The target is a Nocardia protein of peptidase inhibitor family I36, or possibly one domain of it.

Target sequence: MLSIGIAAGGAAFSAAPASALSSYDCPGGTFCGWDGRDGAGNMIVQVNANCVLHDIGNGGAGDQLTSYWNRTRKTVGLYDWMGDHWQLLASVADNKRGTLPHAADKKTDAVQVCI

Starting minibinder sequence: VDNAEEEFSEQIRNVEKLIRRIRRYMRSGRHEEARSRITHLIQMVRINIKGLEELIRETPPTSYEGRRYRKLLVKLRRLLVRLESLARQQ

Co-folded model of the target and the binder:
Amino acid sequence: MLSIGIAAGGAAFSAAPASALSSYDCPGGTFCGWDGRDGAGNMIVQVNANCVLHDIGNGGAGDQLTSYWNRTRKTVGLYDWMGDHWQLLASVADNKRGTLPHAADKKTDAVQVCI
Amino acid sequence: VDNAEEEFSEQIRNVEKLIRRIRRYMRSGRHEEARSRITHLIQMVRINIKGLEELIRETPPTSYEGRRYRKLLVKLRRLLVRLESLARQQ
Repeated sequence: MLSIGIAAGGAAFSAAPASALSSYDCPGGTFCGWDGRDGAGNMIVQVNANCVLHDIGNGGAGDQLTSYWNRTRKTVGLYDWMGDHWQLLASVADNKRGTLPHAADKKTDAVQVCI
Repeated sequence: VDNAEEEFSEQIRNVEKLIRRIRRYMRSGRHEEARSRITHLIQMVRINIKGLEELIRETPPTSYEGRRYRKLLVKLRRLLVRLESLARQQ
């Protein structure tokens, strides 16, 4: 459902099946995260491979991350803010995608590429 | 990938903005709110320093990009010193 979102009008626009097929919709070269399992739900983070810490908790997207896909060619760290430091929850290797285990699910407050 | 300099520059500008906000909290007596924000910002800057150090290690040291990254690292380290000084005032 690429440019059809602009078309706004179309009940007949192409594409009930397209939204069912849109899981893990993540541009090459980026890290993406979703609030649903298996790349589904809302994308809550999309970041470039540039080694900057992205604090998603202060942006209102904290404690929502459930699934991910790392297309950055670098290792990505997922962090929880513990009140005085960043705790590493998970290290995601390049090209890995999946759903976080229960212990790490919906706890991520920041994402950093290049860990 | 090629926009890392701009993203680190944006982080620096954001930190400078937040320092001004913190000083306003301090002047208005909101000391616990200021202290909490200072702590968070110090840790954010520290981990960004680690990320930039890693980027520098991956970048040829004589390249244009490498020289620019090292200049940003100096700026981040100075911001960290400023934040640590501000924390001592609390």

Every structure here is computed, and every verdict on binding is drawn from those models, not from measurement.

## Trial 1: Positions 44 and 48

Problem: With asparagine in place of Met44 and glutamate in place of Asn48, would the binder hold the target more firmly?

Solution: Yes, more firmly, by prediction. Both sit on the binder's second helix. Asn44 keeps methionine's contact with target Leu53, adds Trp86, and hydrogen-bonds to Asp55 and Trp86. Glu48 retains the hydrogen bond to the target's Leu53 backbone and also lies against Val52 and Leu53. These gains seem to outweigh contacts lost elsewhere, though neither change can be credited alone. Both enter the running best.

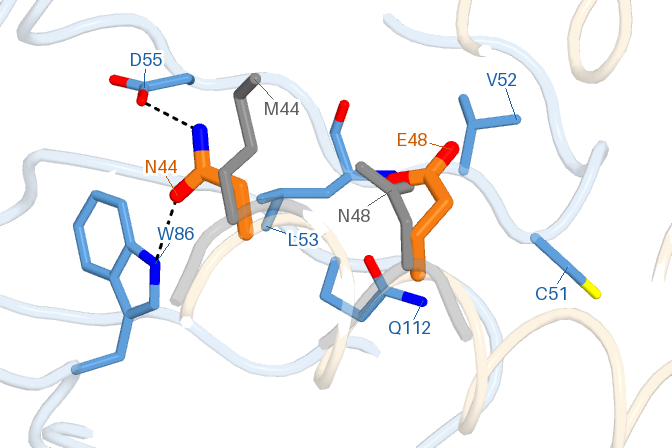
Asparagine in place of Met44 and glutamate in place of Asn48, with old side chains gray, new ones orange, and target residues, including Leu53, Asp55 and Trp86, blue. These views use one predicted model apiece and draw its polar contacts as dashes; the discussion ignores those that don't recur across predictions.

## Trial 2: Positions 40 and 55

Problem: How would phenylalanine in place of His40, with glutamate in place of Leu55, affect predicted binding?

Solution: Very negatively, most likely, and no reliable bound arrangement emerges. Binder His40 hydrogen-bonds to target Asp55, which phenylalanine's side chain cannot do, while glutamate brings charge to where leucine meets target Cys51. Either could be responsible, and both are dropped.

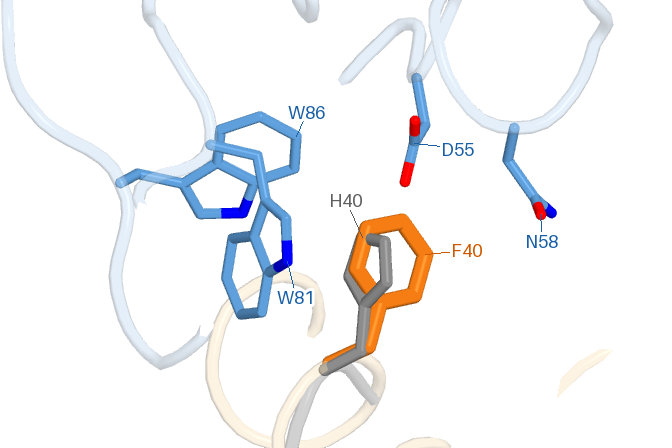
Phenylalanine in place of His40, overlaid on the earlier pose near target Asp55, Trp81 and Trp86.

## Trial 3: Position 8

Problem: Is it true that methionine in place of Phe8 would impair recognition of the target?

Solution: True; predicted recognition is badly impaired. On the binder's first helix, methionine touches target Cys51 and Val52 as phenylalanine does, but binder Gln11 and Asn44 lose hydrogen bonds to the Leu53 backbone and Asp55, respectively. The rigid ring may seat the binder better than a flexible chain. Phe8 stays.

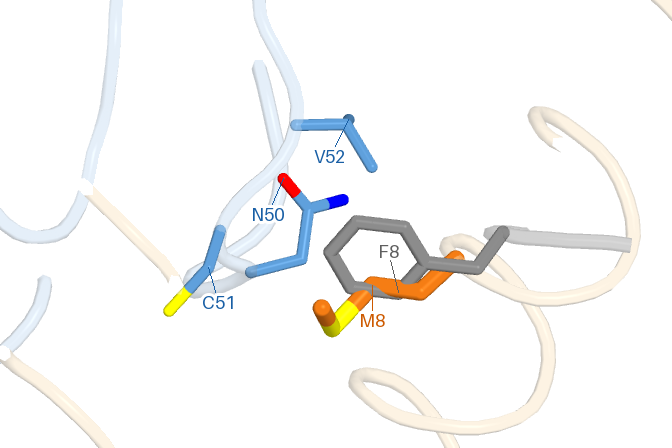
Methionine in place of Phe8, beside target Cys51 and Val52.

## Trial 4: Positions 7 and 44

Problem: What does valine in place of both Glu7 and Asn44 do to binding?

Solution: It greatly weakens predicted binding, leaving the binder's placement uncertain. Glu7 hydrogen-bonds to target Asn48 and Asn50, and Asn44 to target Asp55 and Trp86. Valine's nonpolar side chain can do neither job, a plausible cause, though the two effects cannot be separated. Neither change is kept.

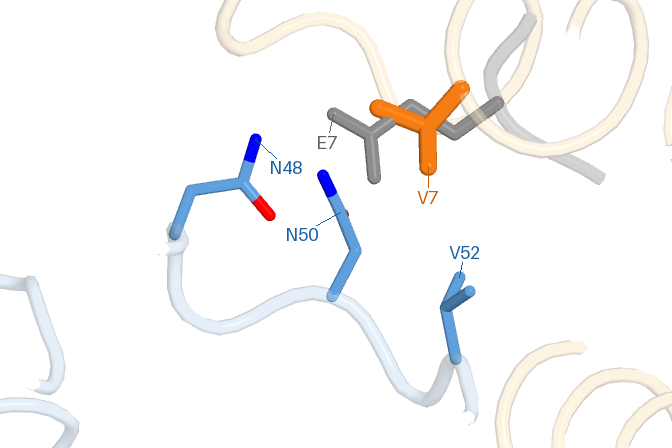
Valine in place of Glu7, near target Asn48, Asn50 and Val52.

## Trial 5: Positions 48 and 52

Problem: Would the binder grip more firmly with glutamine in place of Glu48 and aspartate in place of Leu52?

Solution: No, the model has it gripping less firmly. Gln48 keeps the hydrogen bond to the target's Leu53 backbone and adds another to the Cys51 backbone, though it no longer rests against Leu53. Binder residue 52 only grazes target Cys51 in either form. The contacts offer no clear explanation; aspartate's poor fit in helices might contribute. The running best stands.

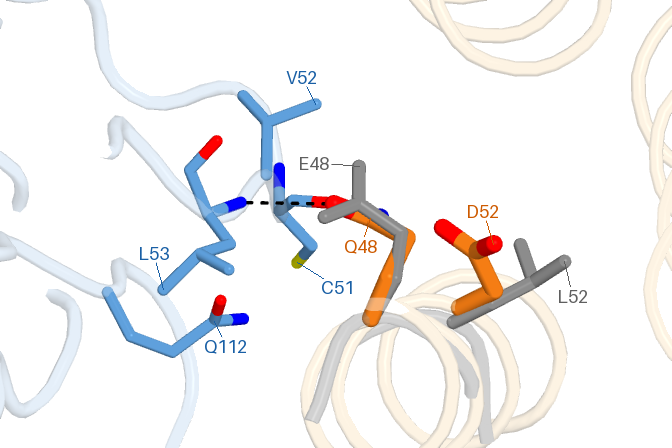
Glutamine in place of Glu48 and aspartate in place of Leu52, near target Cys51, Val52 and Leu53.

## Trial 6: Position 4

Problem: What impact would arginine in place of Ala4 have on predicted binding?

Solution: A strongly negative one, most likely. Early in the binder's first helix, arginine preserves alanine's contact with target Asn50 and adds a hydrogen bond to the Ala49 backbone. The contacts do not explain the decline, though there may be little room for a larger residue. Ala4 remains.

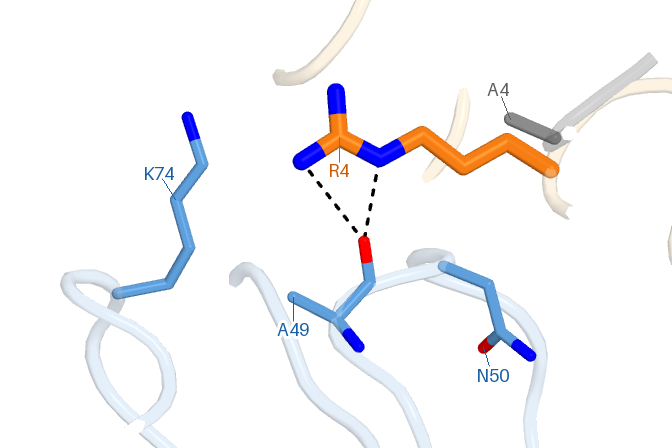
Arginine in place of Ala4, beside target Ala49 and Asn50.

## Trial 7: Positions 43 and 55

Problem: Leucine in place of Gln43, together with lysine in place of Leu55, would impair recognition. True?

Solution: True; predicted recognition suffers severely, and no dependable pose is found. Binder Gln43 lies against target Trp81 and His85, and Leu55 against Cys51. As in trial 2, a charge replaces Leu55, hinting that this spot needs a nonpolar residue, but both trials include another change. The pair is discarded.

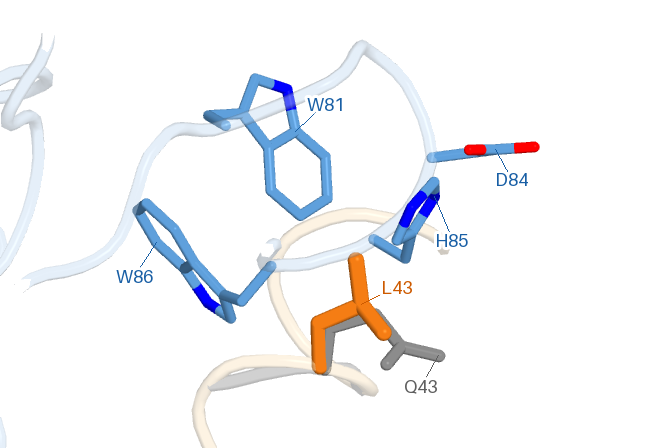
Leucine in place of Gln43, overlaid on the earlier pose near target Trp81 and His85.

## Trial 8: Position 4

Problem: What happens to binding with leucine in place of Ala4?

Solution: It is predicted to weaken sharply. Leucine still meets target Asn50, but binder Gln11 loses its hydrogen bond to the Leu53 backbone, and Glu54 loses touch with target Cys114. Since charged arginine and nonpolar leucine both fare badly, bulk is the likely problem. Alanine is retained.

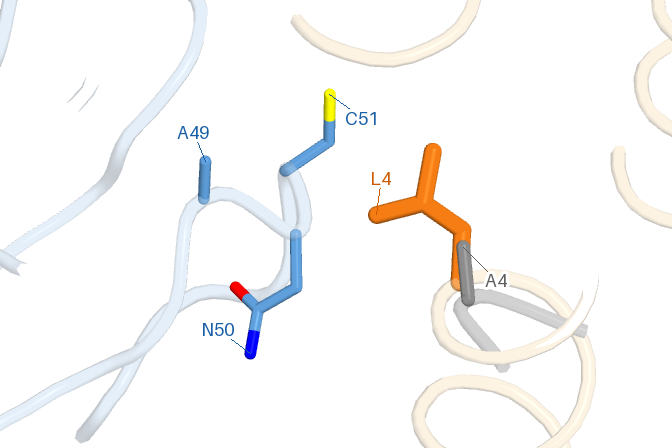
Leucine in place of Ala4, near target Ala49, Asn50 and Cys51.

## Trial 9: Position 54

Problem: Had the binder carried isoleucine in place of Glu54, would it hold on more firmly?

Solution: No, about as firmly as before, by prediction. On the second helix, isoleucine keeps glutamate's contact with target Cys114 and adds the terminal Ile115. The negative charge appears dispensable, but the extra nonpolar contact brings no evident benefit. The change is not adopted.

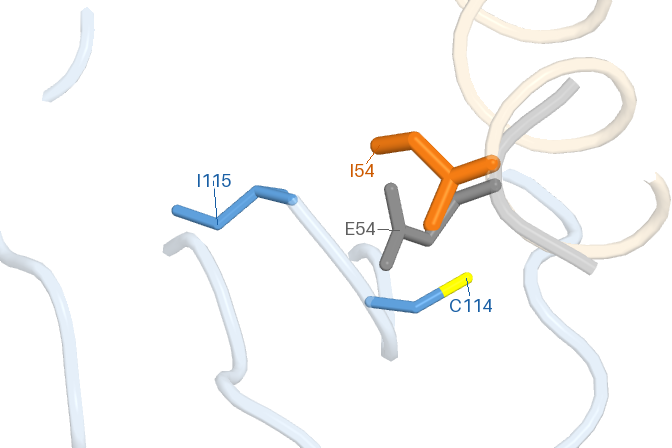
Isoleucine in place of Glu54, beside target Cys114 and Ile115.

## Trial 10: Position 48

Problem: How would you describe the predicted impact of serine in place of Glu48?

Solution: Very negative, most likely. Glutamate lies along target Val52 and Leu53 and hydrogen-bonds to the Leu53 backbone, whereas serine merely brushes Leu53 and Gln112. Binder Gln11 also loses its bond to that backbone. Serine is probably too short, as asparagine, glutamate and glutamine all reach it. Glu48 stays.

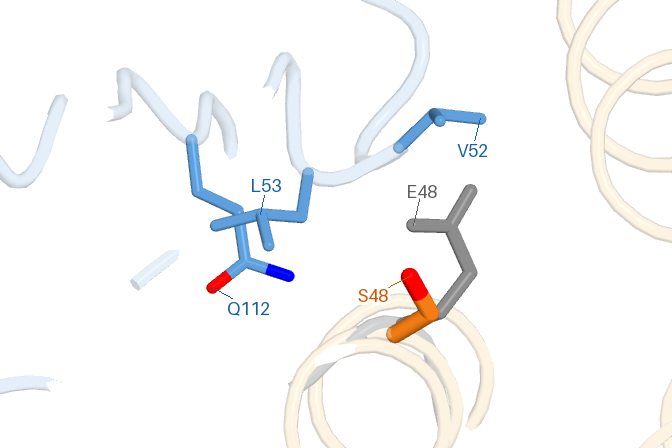
Serine in place of Glu48, near target Val52, Leu53 and Gln112.

## Trial 11: Position 47

Problem: Would it be true to say that methionine in place of Ile47 impairs recognition?

Solution: Not true; predicted recognition improves greatly. Both residues reach from the second helix to target Leu53, Tyr79, Trp86 and Gln112, and some first-helix contacts are even lost, so the contacts alone do not account for the gain. Unbranched, flexible methionine may fit this largely nonpolar, aromatic patch more closely. Met47 joins the running best.

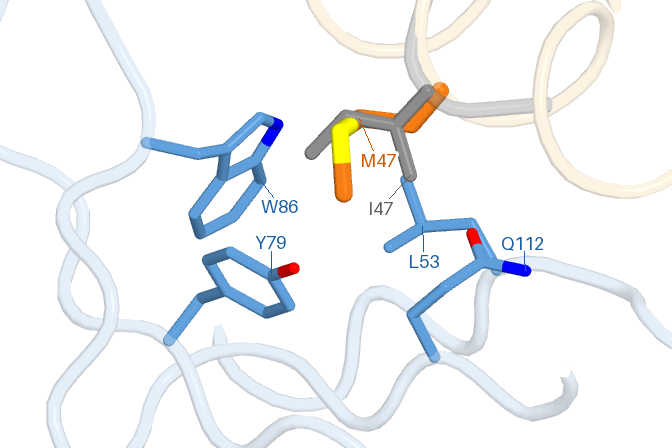
Methionine in place of Ile47, among target Leu53, Tyr79, Trp86 and Gln112.

## Trial 12: Position 43

Problem: What does glutamate in place of Gln43 do to binding?

Solution: Nothing notable; predicted binding holds steady. Glutamate, similar in shape to glutamine, stays against target Trp81 but loses His85, suggesting that the His85 contact matters little. The running best keeps Gln43.

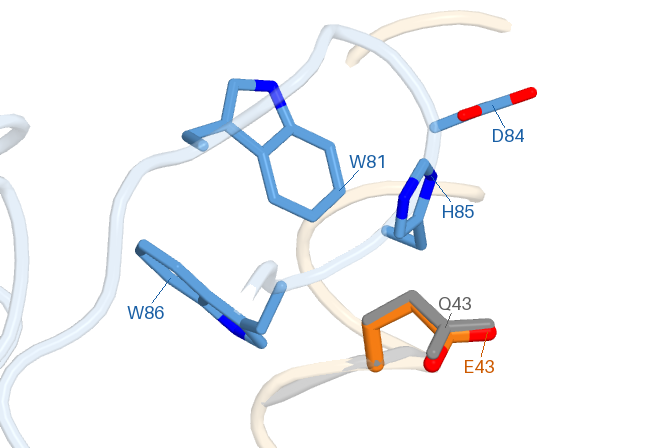
Glutamate in place of Gln43, near target Trp81 and His85.

## Trial 13: Position 54

Problem: Would tyrosine in place of Glu54 give the binder a firmer hold?

Solution: Yes, a firmer one in the model. Tyrosine keeps the contact with target Cys114 and extends to Lys74. Elsewhere, binder Glu7 and Gln11 regain contact with target Asn50 and Val52, and the Met47 backbone hydrogen-bonds to Gln112. The broad ring may help by spanning to Lys74, which isoleucine does not. Tyr54 is carried forward.

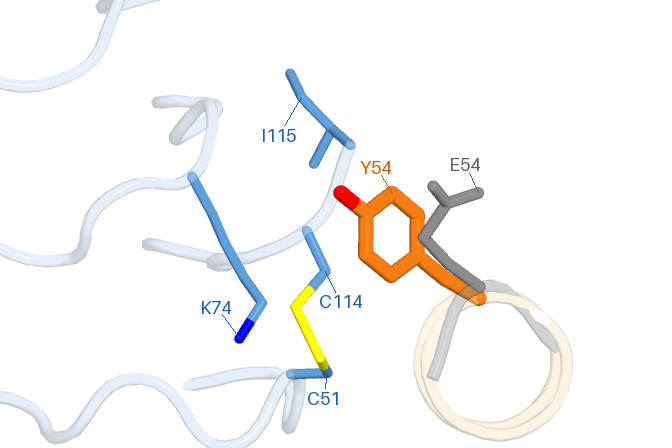
Tyrosine in place of Glu54, beside target Lys74 and Cys114.

## Trial 14: Positions 40 and 71

Problem: How do lysine in place of His40 and leucine in place of Lys71 bear on predicted binding?

Solution: Negligibly, most likely. Lys40 turns histidine's hydrogen bond with target Asp55 into a salt bridge, keeps Trp81, touches Trp86 and hydrogen-bonds to Asn58, while binder Met47 loses some contact with Gln112. Position 71, on the third helix, has no lasting target contact either way. Histidine and lysine both seem adequate partners for Asp55. Neither change is adopted.

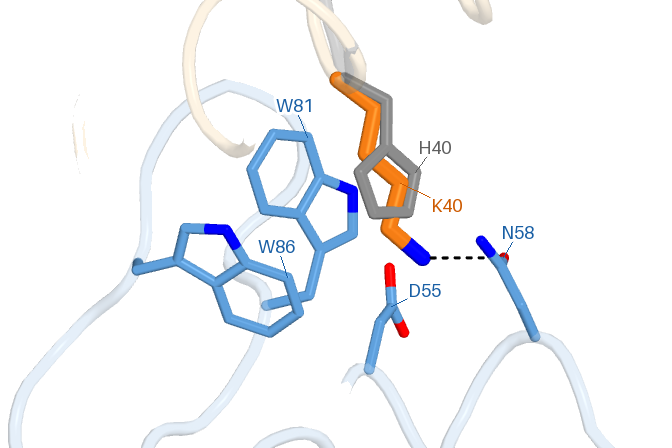
Lysine in place of His40, near target Asp55, Asn58, Trp81 and Trp86.

## Trial 15: Position 65

Problem: Threonine in place of Glu65 would impair recognition. Is that true?

Solution: Not true; predicted recognition stays steady. Neither residue, on the binder's third helix, consistently touches the target, which probably explains the indifference. Glu65 remains.

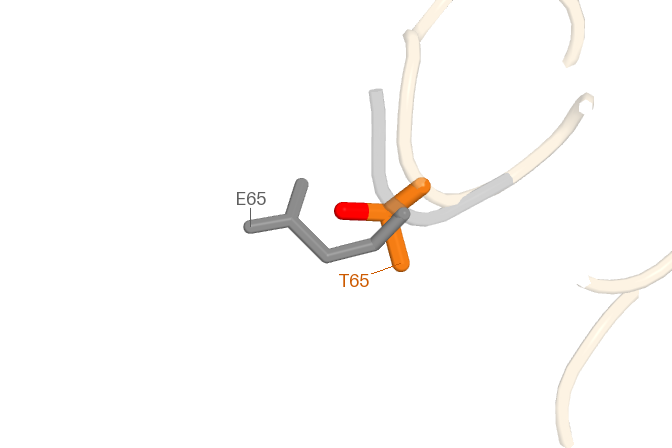
Threonine in place of Glu65, with no target residue close enough to draw.

## Trial 16: Positions 2 and 47

Problem: What do glutamate in place of Asp2 and serine in place of Met47 do to binding?

Solution: They greatly weaken predicted binding, and the model cannot place the binder reliably. Asp2, in the binder's opening loop, only skims target Asn50, whereas Met47 nestles among Leu53, Tyr79, Trp86 and Gln112. Small, polar serine is the likelier cause, though it is not tested alone. Both changes are dropped.

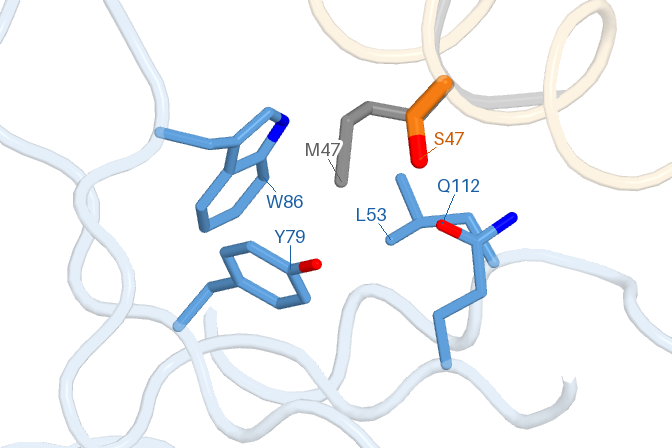
Serine in place of Met47, overlaid on the earlier pose near target Leu53, Tyr79, Trp86 and Gln112.

## What the predictions favor

The overall best design comes from trial 13 and carries Asn44, Met47, Glu48 and Tyr54. It is predicted to bind far better than the start, with a confidently modelled interface.

Final sequence: VDNAEEEFSEQIRNVEKLIRRIRRYMRSGRHEEARSRITHLIQNVRMEIKGLEYLIRETPPTSYEGRRYRKLLVKLRRLLVRLESLARQQ

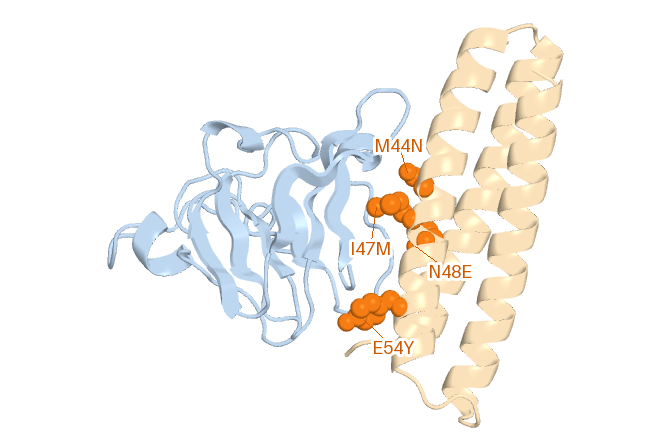
The whole final complex, with the target pale blue, the binder pale orange, and side chains that differ from the start as orange spheres.

The predictions favor a second helix with methionine at 47, against the target's Leu53, Tyr79 and Trp86, and tyrosine at 54, against Lys74 and Cys114. Around these, they favor Asn44 for hydrogen bonds to target Asp55 and Trp86, together with Glu48, long enough to reach the Leu53 backbone. Binder position 40 accepts histidine or lysine facing target Asp55, and position 43 accepts glutamine or glutamate against Trp81. On the first helix, the models prefer small Ala4 beside target Asn50 and aromatic Phe8 against Cys51 and Val52.

They disfavor bulk at binder position 4, methionine at 8 and serine at 48. On the weaker evidence of paired changes, they also argue against nonpolar residues at 7, 40, 43 and 44, serine at 47, aspartate at 52 and charge in place of Leu55. Added contacts alone do not ensure better predicted binding; side chains whose size and shape suit their spot appear to matter more.